# Side-chain changes in a minibinder for a bacterial NERD domain protein

A tyrosine on a loop of the target, a bacterial NERD domain-containing protein, meets both helices of a 64-residue minibinder. The rest of the site is largely helical and rich in nonpolar side chains.

Target sequence: MESISGENGNLRGYIFELFVSSQICNFYGYGNVRINKEYKINGKHAEADVVLETNDDIYIVECKNVKTLPSMEVSLWMKTRVPIINSYYKSNNPDNKNIHHRLWVTGNIYPKDINRLDKFKCNNKKIDVDYLFGQSLDDFFYQKKQVFNLYRKVISPDYKKGQIPDFDL

Starting binder: MSLKEIVKEQQELFEKAFEAFKELAKEEGLLSEEEIEEVYKELAKEQQEDLKKGEKAYKKEQKQ

In silico complex, binder last:
């Protein structure tokens, strides 16, 4: 019966999204949190995994729980989702909040894609985009917190079914 | 949103995340029921500390 290995992979991604949603206010301040927010503007459609709206800022976070992020996912985020969402807020931001696009990856990003992301950021300075992956994401979440340590050990894309994690409680 | 509503939603998100974690831990045979309870106690303690910090920071921001 192999039906849960694919379901557990989807569940681990969902758990990562829930973890980010439950913790994002601890990093950026209190505000309204939405999960899987849909954006529609000029006949175009995009979805964001986690969105936090504070008094002055809107953080739009793409959450990827993968061993290594496929280059097509980087392209989708950078060339499609970010432009659509940014365009949405150009027309739908009456309080003139600062818009922040974030790509958070539990695993690795290929060096060539890091170069592409860095060039995109440099060439589009009016759009606040940034990314965190692997150790940089771990450092951001304060690696010694029990919530993060447990979460990372269980949802890691390298974690194999049936292996008991070494919990440092 | 009011502070009370934000705190309530933060707690709801925490509980939802833990329930998803618990489901995975049970299905994968990672933890016993007793171990799950111990994990929850530690995580809930951290969550209450985080809520206190967030509330304090929010109130300080509003006093400006």
């Amino acid at each position: 019966m192999e039906s849960i290995s694919g379901e557990n992979g989807n569940l681990r991604g969902y758990i990562f999204e829930l973890f980010v949603s439950s913790q994002i206010c601890n990093f950026y301040g209190y505000g309204n949190v939405r999960i899987n927010k849909e954006y529609k503007i000029n006949g175009k459609h995009a979805e964001a995994d986690v969105v936090l709206e504070t008094n002055d800022d809107i953080y739009i976070v793409e959450c990827k729980n993968v061993k290594t992020l496929p280059s097509m996912e980087v392209s989708l985020w950078m060339k499609t989702r970010v432009p659509i969402i940014n365009s949405y807020y150009k027309s739908n931001n009456p309080d003139n909040k600062n818009i922040h696009h974030r790509l958070w990856v539990t695993g690795n990003i290929y060096p060539k894609d890091i170069n592409r992301l860095d060039k995109f950021k440099c060439n589009n300075k009016k759009i606040d985009v940034d990314y965190l992956f692997g150790q940089s994401l771990d450092d951001f979440f304060y690696q010694k917190k029990q919530v993060f340590n447990l979460y990372r050990k269980v949802i890691s894309p390298d974690y194999k079914k049936g292996q008991i994690p070494d919990f440092d409680l | 949103m009011s502070l009370k509503e934000i705190v309530k939603e933060q707690q709801e998100l925490f509980e939802k995340a833990f329930e998803a974690f618990k489901e995975l831990a049970k299905e994968e045979g990672l933890l016993s029921e007793e171990e799950i309870e111990e994990v929850y106690k530690e995580l809930a303690k951290e969550q209450q500390e985080d809520l206190k910090k967030g509330e304090k920071a929010y109130k300080k921001e509003q006093k400006q």

All structures and binding effects here are computed predictions, not measurements. Each step alters the parent, the best design so far. Changed residues always belong to the binder, and the partners they touch belong to the target.

## Step 1: Glu42→Ile/Leu43→Phe

In the second helix, Glu42 has no steady partner, while Leu43 rests on the target's Val147 and Leu150. The pair of changes is computed to be favorable and gives the new parent.

Phe43 keeps both contacts and adds Tyr151, and binder Asp50 gains a salt bridge to target Lys144. Ile42 has no steady partner here. The larger ring plausibly fills the nonpolar patch better, although neither change is tested alone.

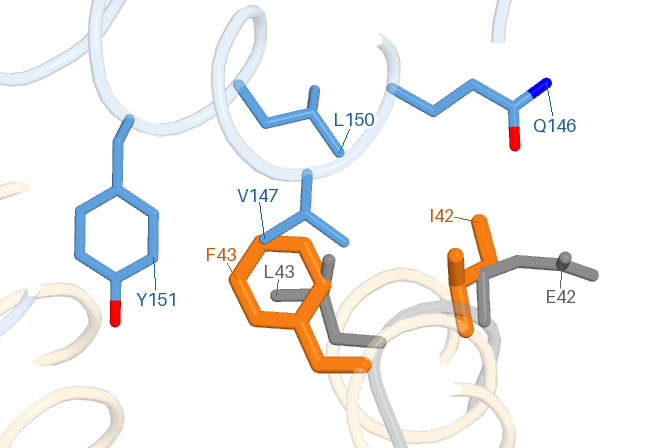
Leu43→Phe and Glu42→Ile near target Gln146, Val147, Leu150 and Tyr151, with old side chains gray, new ones orange and target residues blue. Here and below, any dashes link polar atoms that lie close in one sampled model; the text follows the consensus of the predictions, so the two can differ.

## Step 2: Glu46→Asp

Glu46, a turn further along, lies against target Val147. Shortening it is computed to be favorable, so Asp46 joins the parent.

Asp46 retains Val147 and forms a salt bridge with Lys144, while binder Gln10 now touches target Tyr30. The shorter acid probably holds its charge in a better position for the lysine.

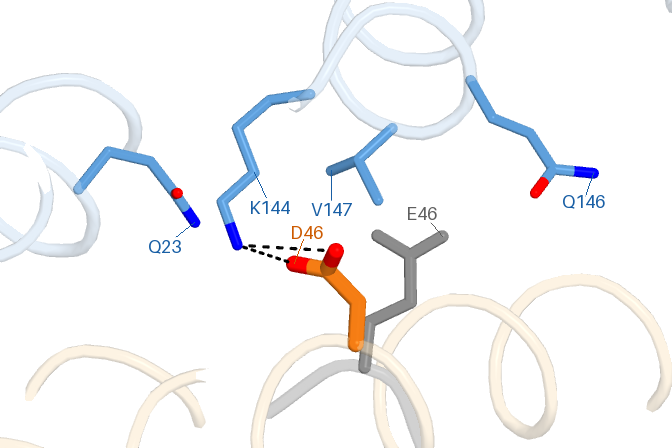
Glu46→Asp with target Gln23, Lys144, Gln146 and Val147.

## Step 3: Ala20→Val/Ala25→Trp

In the first helix, Ala20 sits on target Ile15 and Ala25 only grazes Val154. Enlarging both is computed to be strongly unfavorable.

Val20 adds Leu18, and Trp25 covers Leu150 and Val154. However, binder Phe21 leaves Leu150, and binder Ala17 loses its backbone hydrogen bond to Tyr151. The added bulk seems to displace existing packing.

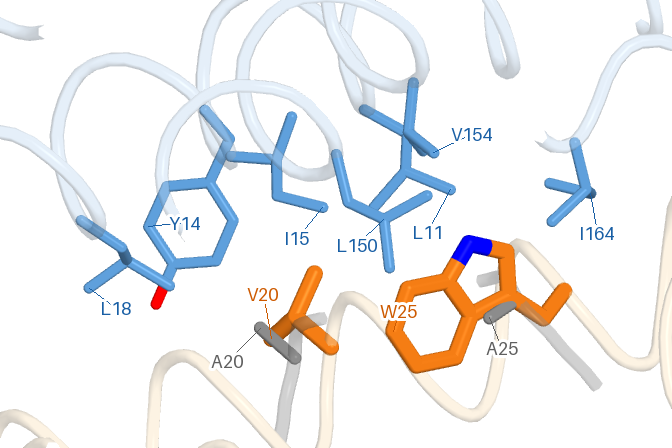
Ala20→Val and Ala25→Trp with target Ile15, Leu18, Leu150 and Val154.

## Step 4: Phe21→Met/Glu28→Gln

Phe21 nestles against the target's Leu150, Tyr151 and Val154, and Glu28 hydrogen-bonds to Asn8. This variant is computed to be highly unfavorable.

Met21 trades Leu150 for Ile15, while Gln28 loses the hydrogen bond and merely brushes Arg12. Losing either the broad ring or the polar link could be responsible.

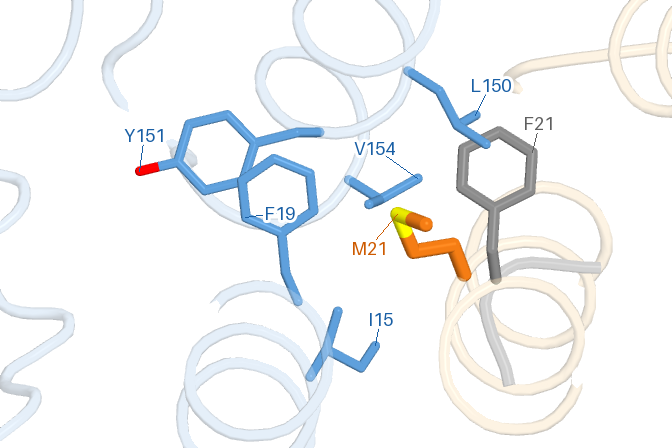
Phe21→Met with target Ile15, Phe19, Leu150, Tyr151 and Val154.

## Step 5: Phe43→Leu/Asp46→Glu

Phe43 spans target Val147, Leu150 and Tyr151, and Asp46 pairs with Lys144. Restoring both starting residues is computed to be markedly unfavorable.

Leu43 reaches only Gln146 and Val147, and Glu46 forms no salt bridge. Since Ile42 is still present, it appears unable to sustain the earlier gains alone.

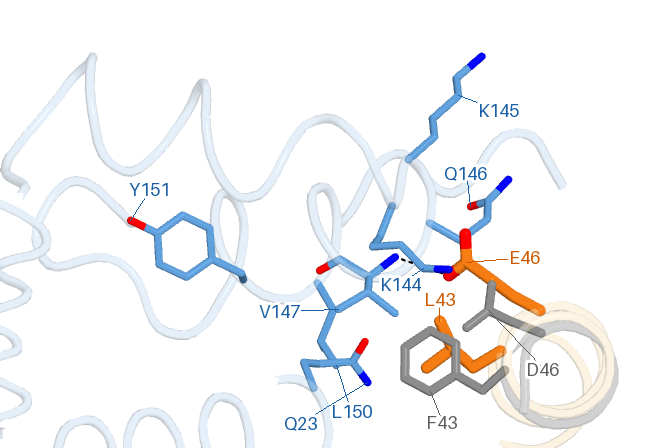
Phe43→Leu and Asp46→Glu with target Lys144, Gln146, Val147, Leu150 and Tyr151.

## Step 6: Ala17→Arg

Ala17, in the first helix, touches target Leu18 and hydrogen-bonds through its backbone to Tyr151. Arginine here is computed to be very unfavorable.

No reliable binding arrangement emerges, so new contacts cannot be assigned. A long, charged side chain probably has no room where the helix lies so close to the target.

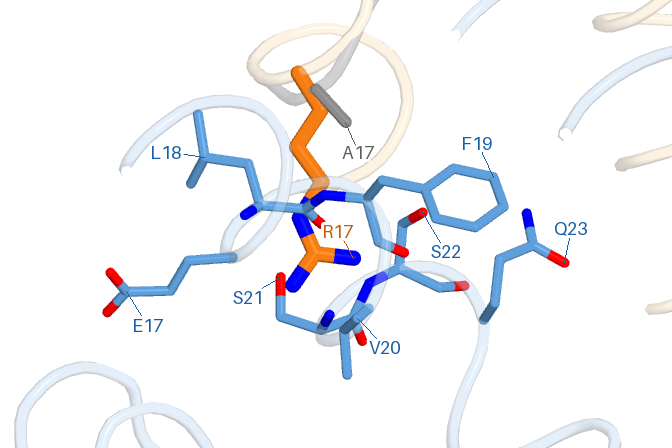
Ala17→Arg, laid onto the parent's pose, with target Leu18, Phe19 and Ser22.

## Step 7: Val7→Trp/Leu31→Phe

Val7, early in the first helix, skims target Tyr30, while Leu31, in the connecting loop, leans on Phe167. Together the aromatic replacements are computed to be strongly unfavorable.

Trp7 hydrogen-bonds to Tyr30, and Phe31 moves from Phe167 to Leu150. The hydrogen bonds from binder Lys16 and Ala17 disappear, suggesting that one or both rings unsettle the first helix.

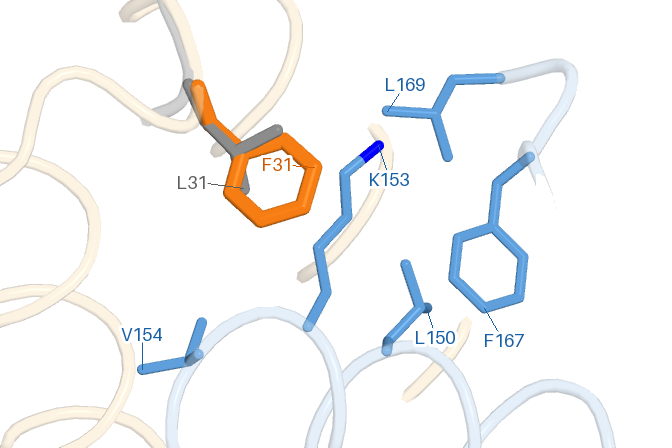
Leu31→Phe with target Leu150, Val154, Phe167 and Leu169.

## Step 8: Ala17→Leu/Gly54→His

Ala17 lies by target Leu18 and Tyr151, and Gly54, in the second helix, hardly reaches Tyr30. The combination is computed to be unfavorable by a wide margin.

Leu17 contacts Ile15, Leu18, Phe19 and Tyr151 but lacks the backbone hydrogen bond. His54 touches Cys25 and hydrogen-bonds to Asn26, while binder Leu3 and Gln10 leave Tyr30. Either larger residue might disturb the fit.

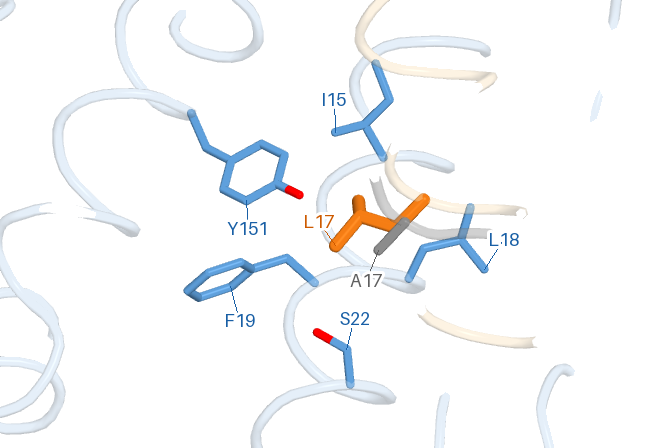
Ala17→Leu with target Ile15, Leu18, Phe19, Ser22 and Tyr151.

## Step 9: Ala17→Leu

Here only Ala17, the neighbor of target Leu18 and Tyr151, is replaced. On its own, leucine is computed to be highly unfavorable.

It touches Leu18, Phe19 and Tyr151, but the backbone hydrogen bond is again missing. Because nonpolar leucine and charged arginine both fare poorly, size is the likely problem.

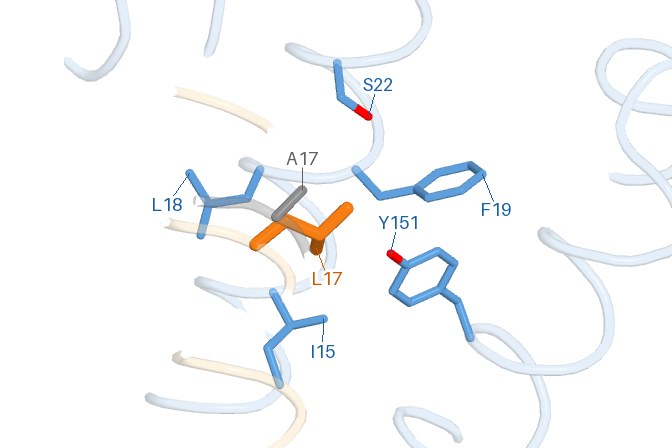
Ala17→Leu as a single change, with target Ile15, Leu18, Phe19, Ser22 and Tyr151.

## Step 10: Glu38→Lys/Gly54→Arg

Glu38, in the second helix, rests on target Leu169, and Gly54 sits at the edge of Tyr30. Introducing the two positive charges is computed to be markedly unfavorable.

Lys38 scarcely meets Leu169. Arg54 lies against Tyr30, which loses binder Gln10 but gains binder Val7 and Leu51. These exchanges do not clearly explain so large a setback.

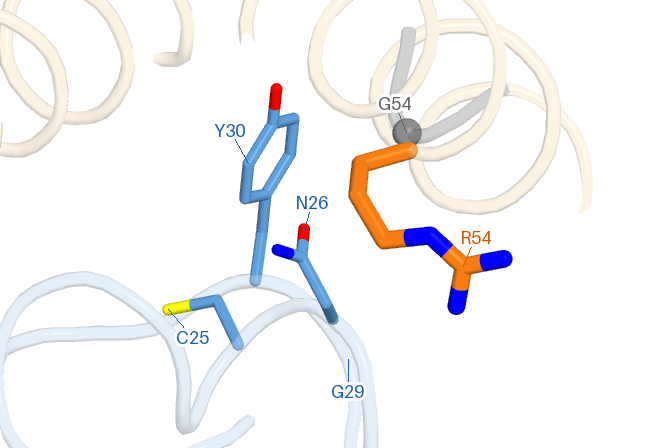
Gly54→Arg with target Cys25, Asn26, Gly29 and Tyr30.

## Step 11: Lys16→Trp

Lys16, in the first helix, runs along target Leu18 and hydrogen-bonds to Tyr14. The swap is computed to be very unfavorable.

Trp16 keeps Leu18 but loses the bond to Tyr14. A rigid ring probably cannot copy a flexible chain that offers both a nonpolar stem and a polar tip.

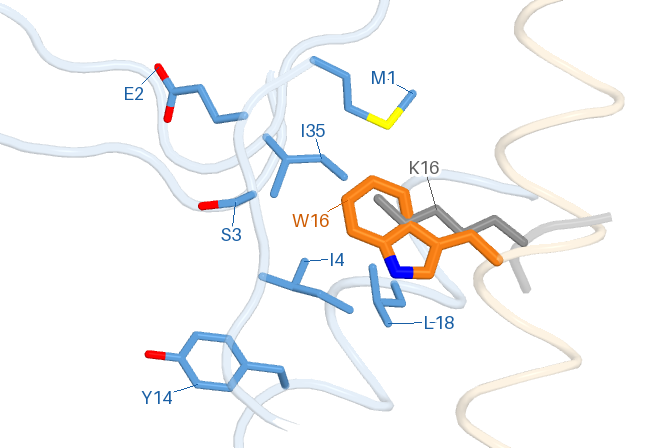
Lys16→Trp with target Tyr14, Leu18 and Ile35.

## Step 12: Phe21→Leu/Glu35→Gly

Phe21 covers target Leu150, Tyr151 and Val154, while Glu35, early in the second helix, touches Leu169. This pairing is computed to be strongly unfavorable.

Gly35 has no steady contact and may loosen its helix. Leu21, like methionine before it, misses Leu150. That hints at a need for the ring, although neither replacement of Phe21 is isolated.

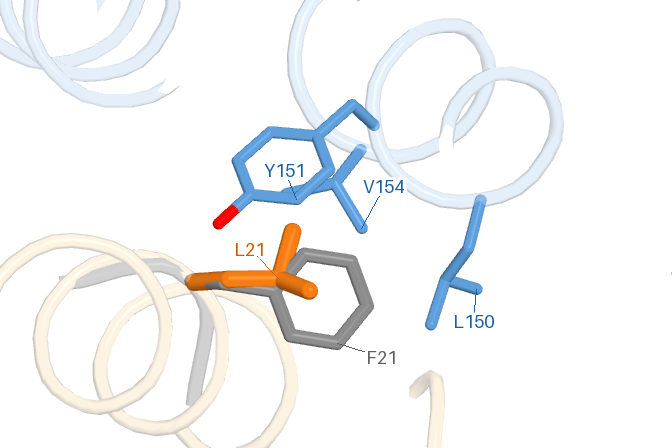
Phe21→Leu with target Leu150, Tyr151 and Val154.

## Step 13: Lys16→Glu/Ile42→Lys

Lys16 engages target Tyr14 and Leu18, and in the current parent Ile42 touches Gln146. The resulting design is computed to be highly unfavorable.

Glu16 preserves both interactions, so the bond to Tyr14 is no guarantee of a good outcome. Lys42 has no steady partner, and binder Ala17 loses its bond to Tyr151. Either charge change could contribute.

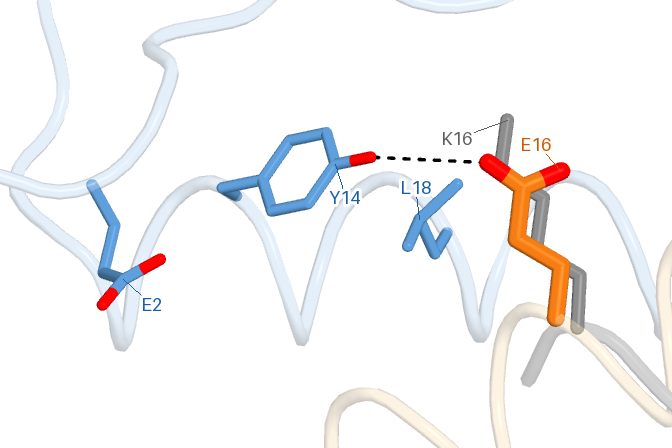
Lys16→Glu with target Glu2, Tyr14 and Leu18.

## Step 14: Gln10→Trp/Ala25→Lys

Gln10, in the first helix, fits against target Cys25 and Tyr30, whereas Ala25 makes only glancing contact with Val154. These changes are computed to be severely unfavorable.

The binder has no dependable placement. Tryptophan may crowd the space beside Tyr30, or lysine may sit badly near a nonpolar surface.

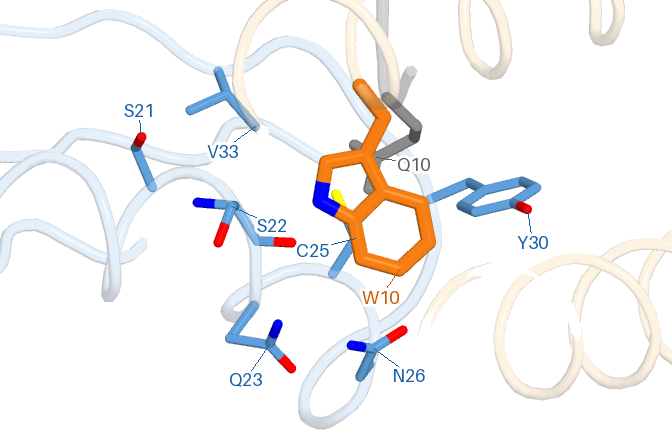
Gln10→Trp, laid onto the parent's pose, with target Ser22, Cys25, Asn26 and Tyr30.

## Step 15: Glu61→Pro

Glu61, near the end of the second helix, lightly brushes target Asn55. Proline in its place is computed to be very unfavorable.

Pro61 settles against Asn55, but distant contacts vanish, including binder Lys16's bond to Tyr14. Proline lacks a backbone NH and may distort the helix, though the local contacts leave the size of the effect unexplained.

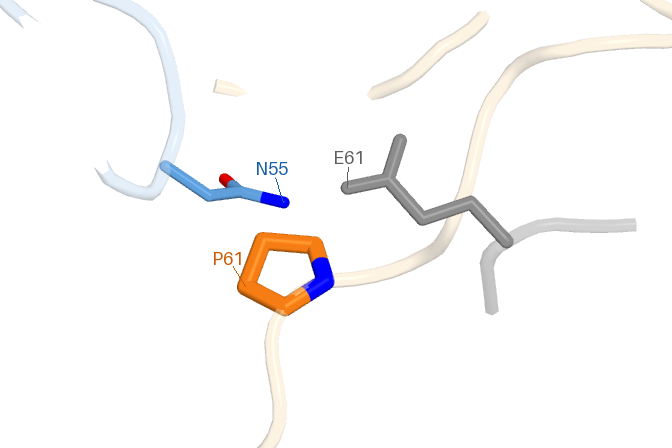
Glu61→Pro beside target Asn55, with the parent laid onto the new pose.

## Step 16: Ala17→Leu/Phe43→Tyr

Ala17 adjoins target Leu18 and Tyr151, and Phe43 lies on Val147, Leu150 and Tyr151. Changing both is computed to be markedly unfavorable.

The binder shifts: Leu17 meets Leu18 and Phe19, Tyr43 keeps only Leu150, and neither touches Tyr151. Leu17 is already costly alone, so the effect of the added hydroxyl remains uncertain.

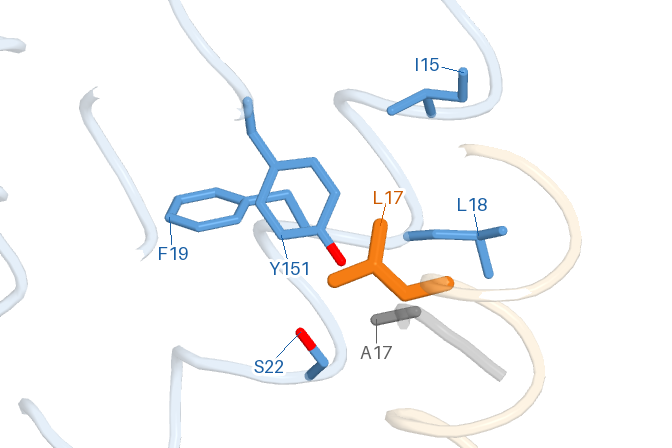
Ala17→Leu with target Ile15, Leu18, Phe19, Ser22 and Tyr151.

## The best design

The parent from step 2 is best overall, carrying Glu42→Ile/Leu43→Phe/Glu46→Asp. It is computed to be far more favorable than the start, and its interface is predicted with confidence.

Final binder: MSLKEIVKEQQELFEKAFEAFKELAKEEGLLSEEEIEEVYKIFAKDQQEDLKKGEKAYKKEQKQ

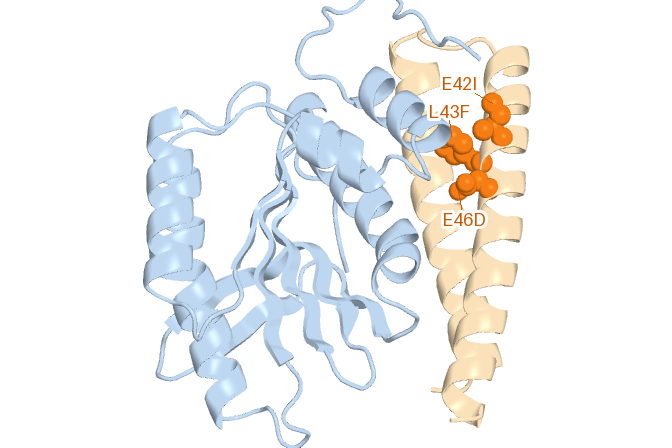
The final complex, with the target pale blue, the binder pale orange and the side chains that differ from the start as orange spheres.

## What this target wants

The predictions favor nonpolar coverage of target Val147, Leu150, Tyr151 and Val154, supplied by binder Phe21 and Phe43, though neither ring is tested alone. Beside this patch, they prefer a short acid, binder Asp46, which shares target Lys144 with binder Asp50.

On the first helix, they favor a small alanine at 17, whose backbone can bond to target Tyr151, and lysine over tryptophan at 16. Binder Leu13, Ala20 and Leu24 extend the packing, Glu28 bonds to target Asn8, and Leu3, Ile6, Gln10 and Tyr58 surround target Tyr30.

The predictions argue against bulk at binder position 17 and proline at 61. Larger residues at 7, 10, 20, 25, 31 and 54 also fare poorly, but only paired changes test them. On this surface, added contacts often come at the expense of the existing fit.